# Mutating a nanobody against a CENP-V/GFA domain-containing protein

The target, a CENP-V/GFA domain-containing protein from Agaricineae: MSEEKTYHANCLCSEVKFTLQGEPFHFVICHCRNCKQVAGSAFMANAMFKPAQVKVIEGRDLIKEYADSNTLTGNTISRSFCSKCGSTLFIAPAGGGIIITHPSLIEETVAWVPKKEFHNDQRWPWVKEITFQPKKKAKL

The starting nanobody, numbered sequentially along its chain: QVQLQESGGGLVQPGGSLRLSCAASGSISSLFFVGWYRQPPGKQREWVATIWSNGIINYADSVKGRFAISRDNAKNTVYLQMNDLKPEDTAVYYCNAFQNLLFSWGQGTQVTVSS

A model of the two together, with the target as the first chain:
């Protein structure tokens, strides 16, 4: 079995704690209005994992969900947050099979680079399109 | 963690109907959503339908208009009414539930659509 890095993440109040086993299979920036509202920001950074990679280790009873049915795709998604501090934690689409979380919650420094931007037609004019540079490989 | 048990699978001719049941060990009204997935022979598990705690329902395009998901909170049971069944609907059908970022899965029930 492979040795996969374990990342440790927590909400703002640190009462919800979870681990991520290994790397996200996809990482994107979303400019839709709903993501901006939730993030309080010009976009949301969404790292995508299989459910088996995500393990809540503390504070599961503080995690609450909102069913966001007014989405640009028309699909209902679950938006999870900490009920004590309000930190946005996870997105889980109705189709299942993925859990999305946000690298800003992770304690460790991550080298992950987003692959693309979603809903660019809703990007605020003062936000430049992000140029994603390839990760430099370590020399052998 | 809620325990889920599917029932109601079986052999049915094309054009026929079946109703699947998903019984929960605890209160189904406390779950954020309950859904159905299926795994056709030799293929990956695919989503079928979801009923959300607020009453919203979503269907995969392949079953829309033929399948109907519903819930009975008093019986702690979610149903999948499958009408106008086709050979392509042959699969093991799984119930799942979600609450507090925890997915719970049933053991599955076989549906076979064959003449």
């Amino acid at each position: 079995m492979s040795e996969e890095k374990t990342y440790h993440a927590n909400c703002l109040c640190s009462e919800v704690k979870f681990t991520l086993q290994g790397e996200p299979f996809h990482f994107v920036i979303c400019h839709c209005r709903n993501c901006k509202q939730v993030a309080g920001s010009a976009f949301m950074a969404n790292a995508m994992f299989k459910p088996a990679q995500v393990k809540v280790i503390e504070g599961r009873d503080l995690i609450k969900e909102y069913a966001d049915s007014n989405t640009l795709t028309g699909n209902t998604i679950s938006r999870s947050f900490c009920s004590k501090c309000g930190s946005t934690l996870f997105i889980a689409p109705a189709g299942g099979g993925i859990i999305i979380t946000h690298p800003s919650l992770i304690e460790e420094t991550v080298a992950w680079v987003p692959k693309k931007e979603f809903h660019n037609d809703q990007r605020w004019p003062w936000v430049k399109e992000i140029t994603f540079q390839p990760k430099k490989k370590a020399k052998l | 963690q809620v325990q889920l048990q599917e029932s109601g699978g079986g052999l049915v001719q094309p054009g026929g109907s079946l109703r699947l049941s998903c019984a929960a060990s605890g209160s189904i009204s406390s779950l954020f959503f309950v859904g159905w997935y299926r795994q056709p022979p030799g293929k990956q598990r695919e989503w079928v339908a979801t009923i959300w705690s607020n009453g919203i329902i979503n269907y995969a395009d392949s079953v829309k208009g033929r399948f109907a998901i519903s819930r009975d909170n008093a019986k702690n049971t979610v149903y999948l009414q499958m009408n106008d069944l086709k050979p392509e609907d042959t699969a093991v059908y799984y119930c799942n539930a979600f609450q507090n970022l925890l997915f719970s899965w049933g053991q599955g029930t076989q549906v076979t659509v064959s003449s």

All structures and binding effects here are inferred by computation, not observed in experiments.

## Trial 1: F32V and N100S

What do F32V in CDR1 and N100S in CDR3 do to the starting design, our first reference? The pair comes out behind in the prediction, with no reliable placement on the target.

In the reference, binder Phe32 rests against target Glu65, Tyr66, Ala67 and Ser78. Binder Asn100 hydrogen-bonds through its backbone to target Arg60 and Glu65, and also bonds to the backbone of Ile63. Shorter side chains may not reach as far, though either mutation could be responsible.

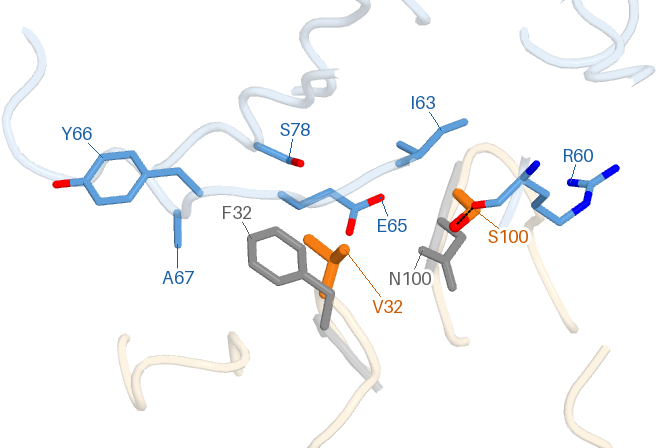
N100S and F32V near target Arg60, Glu65 and Tyr66, with old side chains gray, new ones orange and target residues blue. Each close-up shows one of several predicted models, with close polar atoms joined by dashes; the text goes by what most predictions agree on, which may be fewer bonds.

## Trial 2: F98Y and F103W

How do two larger aromatics in CDR3, F98Y and F103W, fare? The calculation rates them about level with the reference, so neither is kept.

Binder Tyr98 still leans on target Glu65 and adds a hydrogen bond to it. Trp103 extends the old phenylalanine's contact with target Pro51 and Ile99 to Ala92 and Gly96. Meanwhile the binder's framework loses its hold on target Gly96 through Tyr37 and on Ala94 through Trp47, which may offset the gains.

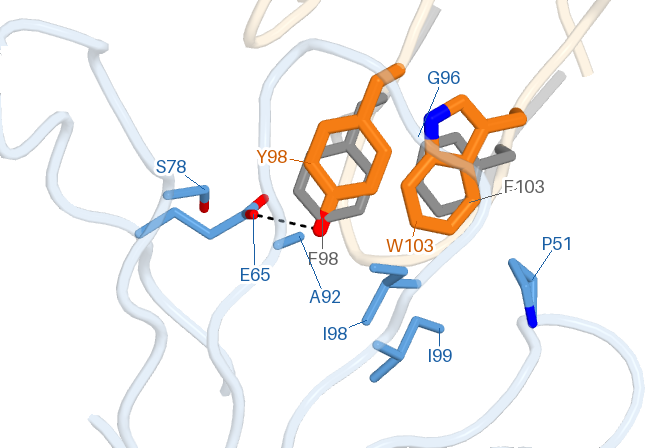
F103W and F98Y with target Pro51, Glu65, Ala92 and Ile99.

## Trial 3: V34M and Q99H

What about V34M in CDR1 with Q99H in CDR3? This variant is less likely to bind, by the model, which finds no dependable pose.

Binder Val34 has no steady contact with the target, and Gln99 only grazes target Glu65, so contacts do not explain the result. Position 34 usually points into a nanobody's core, where a longer methionine might disturb CDR1.

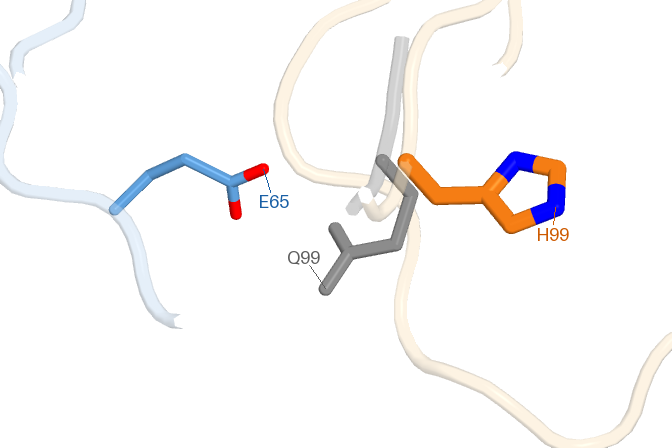
Q99H beside target Glu65.

## Trial 4: W52S and N100D

What follows from W52S in CDR2 and N100D in CDR3? The calculation disfavors them and cannot settle on a complex.

Binder Trp52 covers target Ala67, Thr76, Ile77, Ser78 and Ala94, far more than serine can. Asp100 would bring a negative charge near target Glu65, and it lacks the amide with which asparagine can donate a hydrogen bond to a backbone carbonyl. The two effects cannot be separated here.

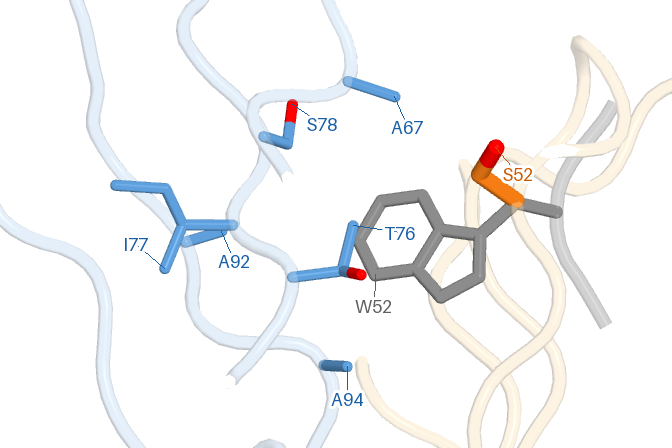
W52S with target Ala67, Thr76, Ile77, Ser78 and Ala94.

## Trial 5: L31F and F32I

Suppose L31F and F32I move the CDR1 ring back one position: what then? The design falls behind in the prediction, without a trustworthy pose.

Binder Leu31 has no regular contact with the target, so a ring there may have nothing to meet. Isoleucine at 32, like valine, branches close to the backbone and may fit poorly against target Glu65 through Ala67. Both substitutions have come with a second mutation, so this remains an inference.

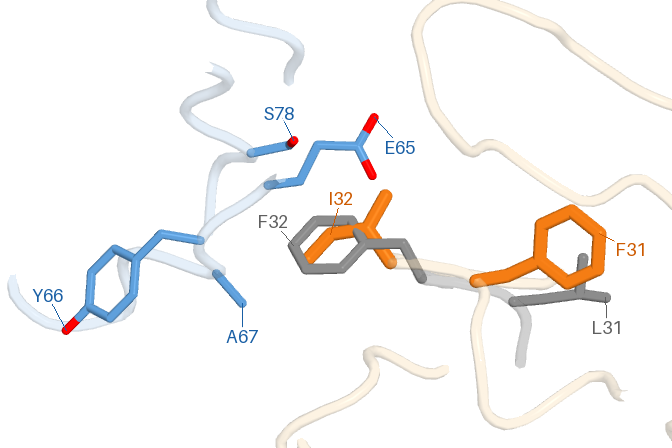
F32I and L31F with target Glu65, Tyr66, Ala67 and Ser78.

## Trial 6: N100Q

What does one extra methylene in CDR3, N100Q, change? It comes out ahead in the prediction and becomes the reference.

Binder Gln100 keeps the backbone hydrogen bonds to target Arg60 and Glu65. It now bonds to the target backbone at Arg60 and Asp61 as well as Ile63, and lies against Ile63. The longer amide apparently reaches this stretch better, outweighing a lost bond from binder Tyr37 to target Gly96. Here the credit belongs to a single mutation.

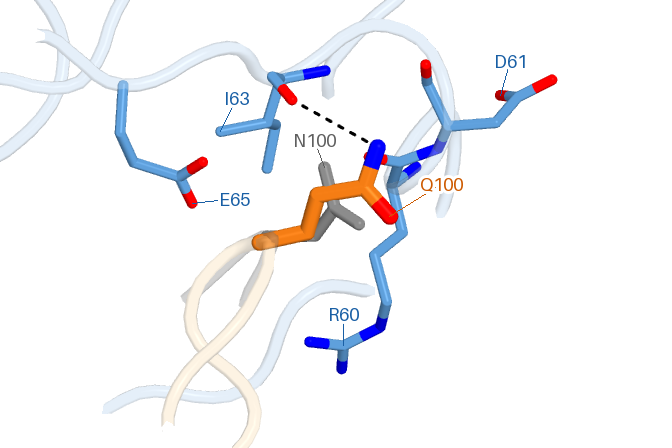
N100Q with target Arg60, Asp61, Ile63 and Glu65.

## Trial 7: Q99H and F103W

How do Q99H and F103W behave together in CDR3? The variant is about as likely to bind as the reference, by the model, and is set aside.

Binder His99 brushes target Glu65 just as glutamine does. Trp103 settles against target Ala92, Gly96 and Ile99, where phenylalanine makes only light contact with Pro51 and Ile99, yet there is no net benefit. Since histidine is tolerated here, V34M becomes the likelier cause of the result in trial 3.

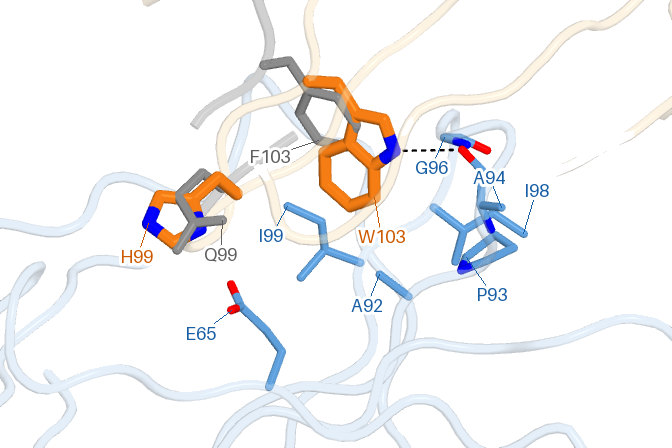
F103W and Q99H with target Glu65, Ala92, Gly96 and Ile99.

## Trial 8: L102E

What happens when L102E puts an acid in CDR3? It is disfavored by the calculation, and no convincing pose emerges.

Binder Leu102 lightly touches target Arg60, so a salt bridge might seem within reach. But that slight contact does not explain the outcome. The charge may be unwelcome in a loop that also lies against target Glu65, or the leucine may help shape CDR3.

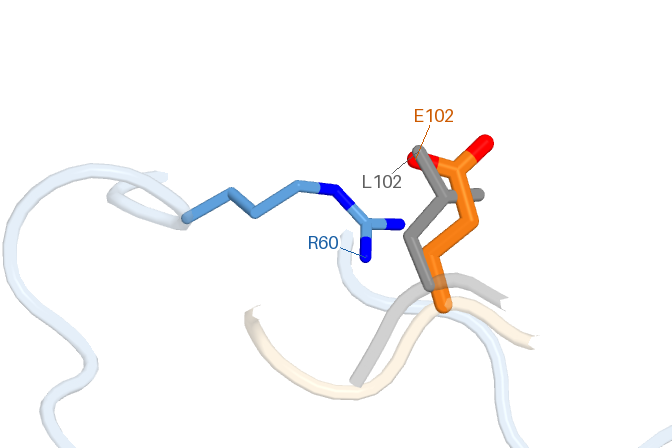
L102E beside target Arg60.

## Trial 9: I56T and Q100G

Where do I56T in CDR2 and Q100G in CDR3 leave the design? It is less likely to bind, by the model, and its position on the target is uncertain.

Binder Ile56 only skims target Ser69 and Thr76, whereas Gln100 bonds to the target backbone at Arg60, Asp61 and Ile63. Glycine removes that side chain and makes the loop more flexible, so it is the more plausible cause, although it is not tested alone.

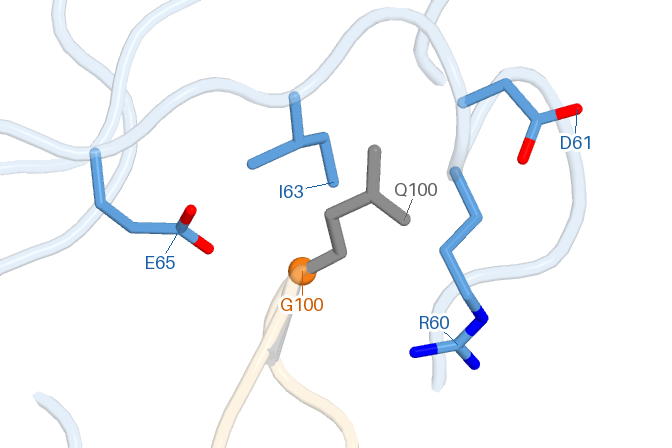
Q100G with target Arg60, Asp61, Ile63 and Glu65.

## Trial 10: F32M and Q100R

What do the long, flexible side chains of F32M in CDR1 and Q100R in CDR3 bring? The prediction is roughly a tie, and the reference stands.

Binder Met32 covers the same target residues as phenylalanine, suggesting that a ring is not essential. Arg100 retains its own backbone bonds and its packing against target Arg60 and Ile63, but gives up glutamine's bonds to the target backbone. In CDR2, binder Asn54 gains a hydrogen bond to target Ser69 while Asn58 loses one to Thr76.

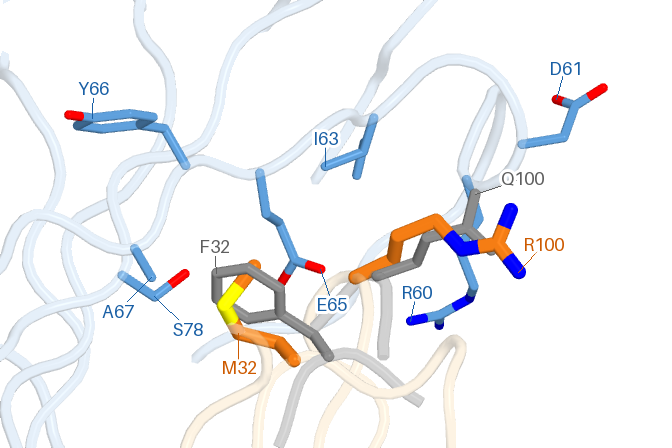
Q100R and F32M with target Arg60, Ile63, Glu65 and Tyr66.

## Trial 11: S53K and F98Y

And S53K in CDR2 combined with F98Y in CDR3? The calculation favors the pair, and both mutations join the reference.

Binder position 53 has no lasting target contact as either serine or lysine. Tyr98 keeps its ring against target Glu65 and adds a hydrogen bond, as suits a hydroxyl beside a carboxylate. That is the visible gain, but F98Y was also part of a tie in trial 2, so Lys53 or the Gln100 background may matter too.

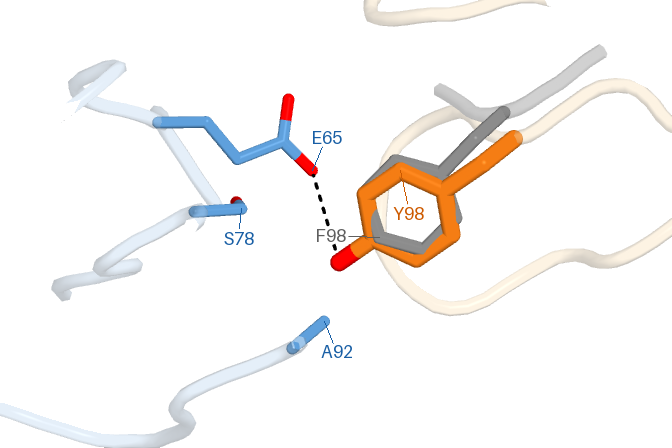
F98Y with target Glu65, Ser78 and Ala92.

## Trial 12: I56L and F103S

What is the effect of I56L in CDR2 with F103S in CDR3? Together they come out behind in the prediction.

Binder Leu56 meets target Ser69 more firmly than isoleucine does. Ser103, however, gives up phenylalanine's contact with target Pro51 and Ile99, and binder Tyr98 stops packing against target Glu65. Leaving that nonpolar patch uncovered probably costs more than the leucine supplies.

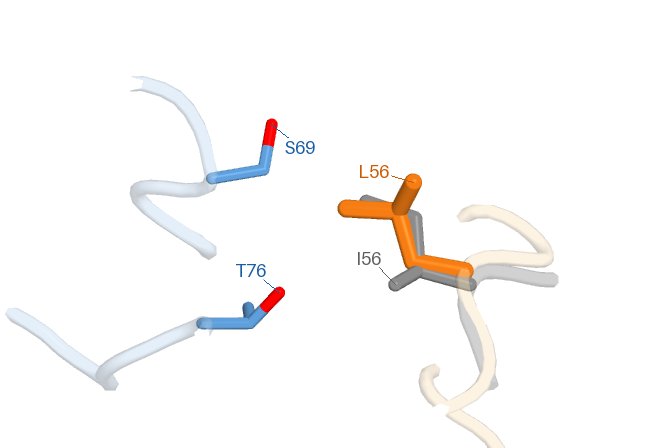
I56L with target Ser69 and Thr76.

## Trial 13: W52T and Q99R

How does the design respond to W52T in CDR2 and Q99R in CDR3? The calculation has no real preference, so the reference is unchanged.

Binder Thr52 retains only target Thr76 from tryptophan's broad footprint, and Arg99 makes just glancing contact with target Glu65. Neighbors seem to compensate: binder Phe33 reaches target Ala94, while Asn58 meets Asn75 and bonds to the backbone of Thr76. Trp52 is evidently replaceable, which shifts suspicion in trial 4 toward N100D.

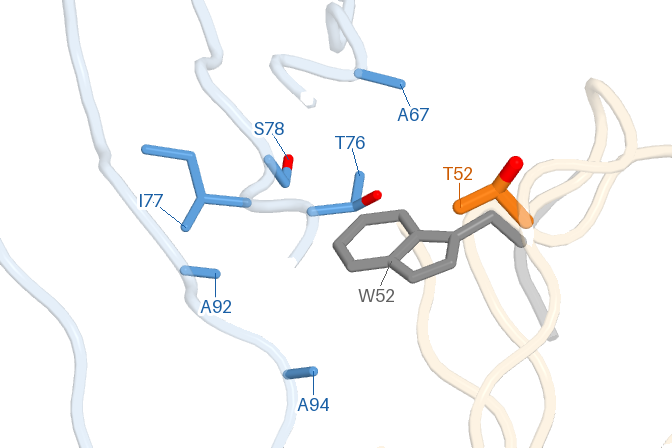
W52T with target Ala67, Thr76, Ile77 and Ala94.

## Trial 14: W52Q and F103W

What if W52Q takes a tryptophan out of CDR2 while F103W puts one into CDR3? This design comes out far ahead in the prediction and becomes the reference.

The pose shifts. Binder Gln52 stays against target Ala67 and Thr76 and hydrogen-bonds to Ser69, while binder Phe33 takes up Ala67, Thr76 and Ile77, surface that Trp52 had covered. Trp103 spans target Pro51, Ala92, Gly96 and Ile99 and bonds to the backbone at Pro93 and Ala94. Binder Trp47 leaves target Ala94 and Gly95.

F103W has twice been part of a tie. A slimmer residue at 52 may let the nanobody reseat so that the indole finds its backbone partners, but neither mutation is isolated.

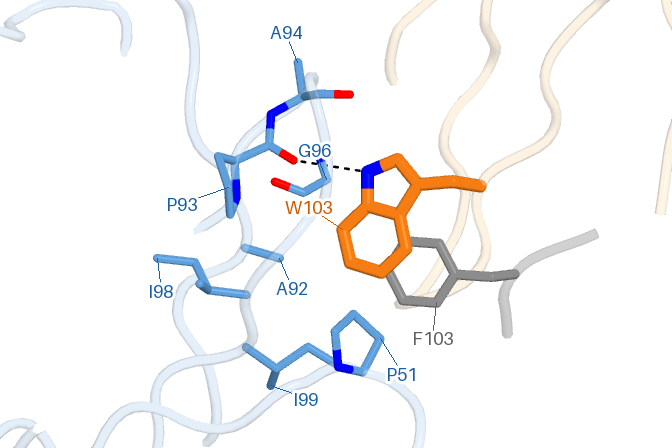
F103W with target Pro51, Ala92, Pro93, Ala94, Gly96 and Ile99.

## Trial 15: F32K and Q99Y

What comes of F32K in CDR1 and Q99Y in CDR3? By the model, the variant is less likely to bind.

Binder Lys32 touches target Glu65 and bonds to its backbone, but abandons Tyr66, Ala67 and Ser78. Tyr99 remains as peripheral to target Glu65 as glutamine is. Nonpolar coverage at 32 appears to be worth more than a positive charge near that acid.

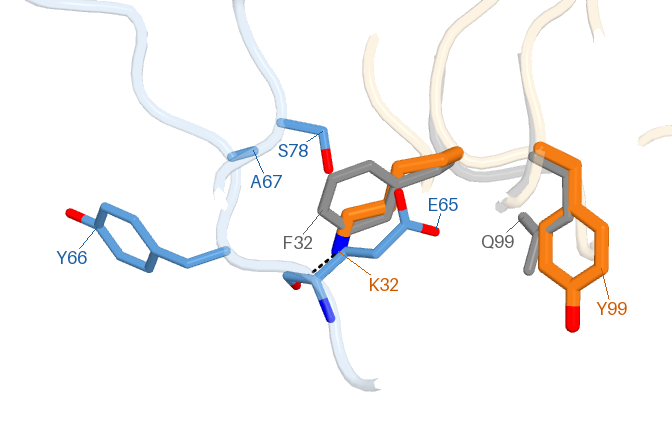
F32K and Q99Y with target Glu65, Tyr66, Ala67 and Ser78.

## Trial 16: F32S and F33E

How does a more polar CDR1, with F32S and F33E, compare? The calculation strongly disfavors it and yields no credible pose.

Binder Phe32 covers target Glu65 through Ala67, and Phe33 lies on Ala67, Thr76, Ile77, Ser78 and Ala94. Serine probably leaves a gap, while glutamate would press a charge against an uncharged surface.

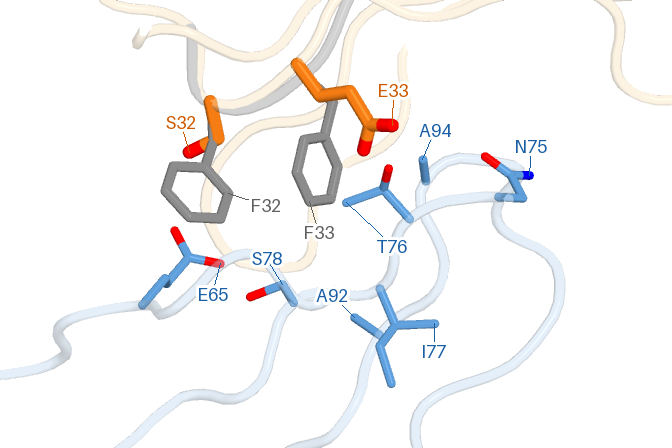
F33E and F32S, laid onto the reference pose, with target Glu65, Thr76, Ile77 and Ala94.

## Trial 17: F33Y and N96S

What about F33Y in CDR1 with N96S at the base of CDR3? The pair lands far behind in the prediction.

Binder Tyr33 holds only target Thr76 and Ala94, and Ser96 loses asparagine's hydrogen bond to the Ala94 backbone. Binder Tyr37 gains a bond there, but Trp47 and Thr50 lose theirs to target Asn75, and Tyr98 leaves Ala92. The added hydroxyl may not fit, or serine may be too short, or both.

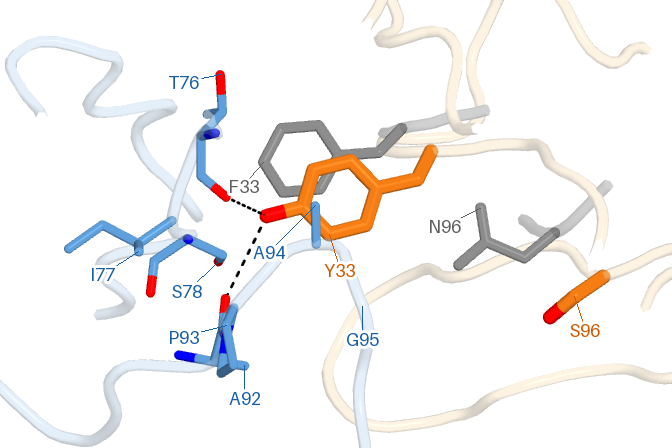
F33Y and N96S with target Thr76, Ile77, Ser78 and Ala94.

## Trial 18: F32W and F33Y

What happens when F32W and F33Y enlarge both CDR1 rings? The variant is much less likely to bind, by the model, with no reliable pose.

Both binder phenylalanines lie against target Ala67 and Ser78, so extra bulk may crowd them. F33Y is common to this trial and the previous one, which casts suspicion on its hydroxyl without clearing Trp32.

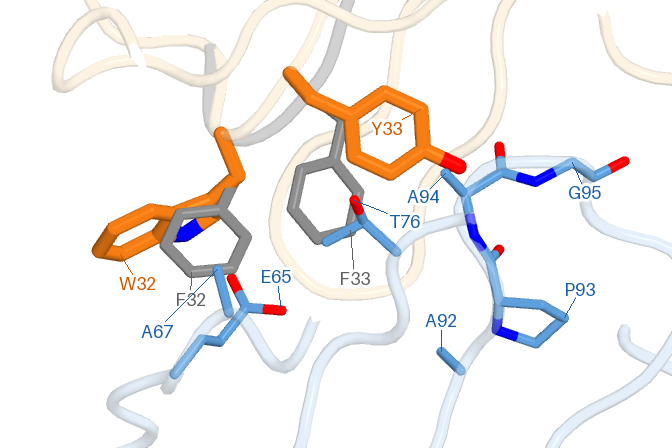
F33Y and F32W, laid onto the reference pose, with target Glu65, Ala67, Thr76 and Ala94.

## The final design and the target's preferences

The best design is that of trial 14, carrying W52Q, S53K, F98Y, N100Q and F103W. It is far ahead of the start in the prediction, with a confidently modelled interface.

Its sequence: QVQLQESGGGLVQPGGSLRLSCAASGSISSLFFVGWYRQPPGKQREWVATIQKNGIINYADSVKGRFAISRDNAKNTVYLQMNDLKPEDTAVYYCNAYQQLLWSWGQGTQVTVSS

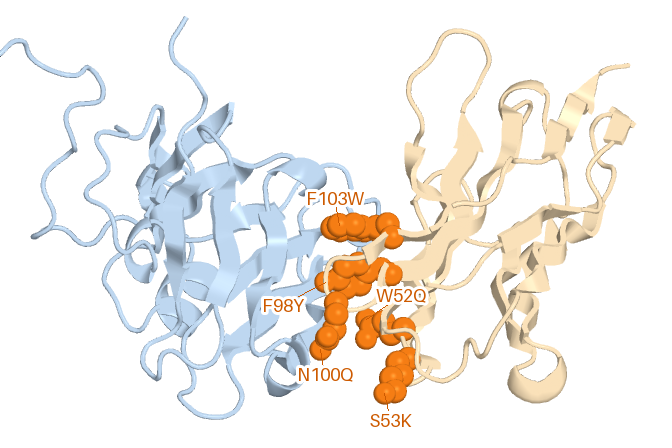
The final complex, with the target pale blue, the binder pale orange and side chains that differ from the start as orange spheres.

The predictions favor phenylalanine at binder positions 32 and 33, lying across the target strands around Ala67 and Ser78, although methionine seems tolerated at 32. In CDR3 they favor Gln100 against the target backbone near Ile63, Tyr98 bonding to target Glu65, and Trp103 on the patch around target Pro51, Ala92 and Ile99. Trp103 is favored in company with a slim, polar Gln52 that reaches target Ser69.

Supporting contacts run from binder Leu101 to target Phe90 and Ile99, Asn96 to Ala94, Trp47 and Thr50 to Asn75, Asn58 to Ser69 and Thr76, and Tyr37 and Trp105 to Gly95. Binder position 99 appears permissive, and any contribution from Lys53 is unexplained.

The calculations argue against glutamate at binder position 102. With less certainty, because the mutations came in pairs, they also disfavor small, beta-branched, charged or oversized residues at 32, tyrosine or glutamate at 33, methionine at 34, short or acidic replacements at 100, and serine at 96 or 103.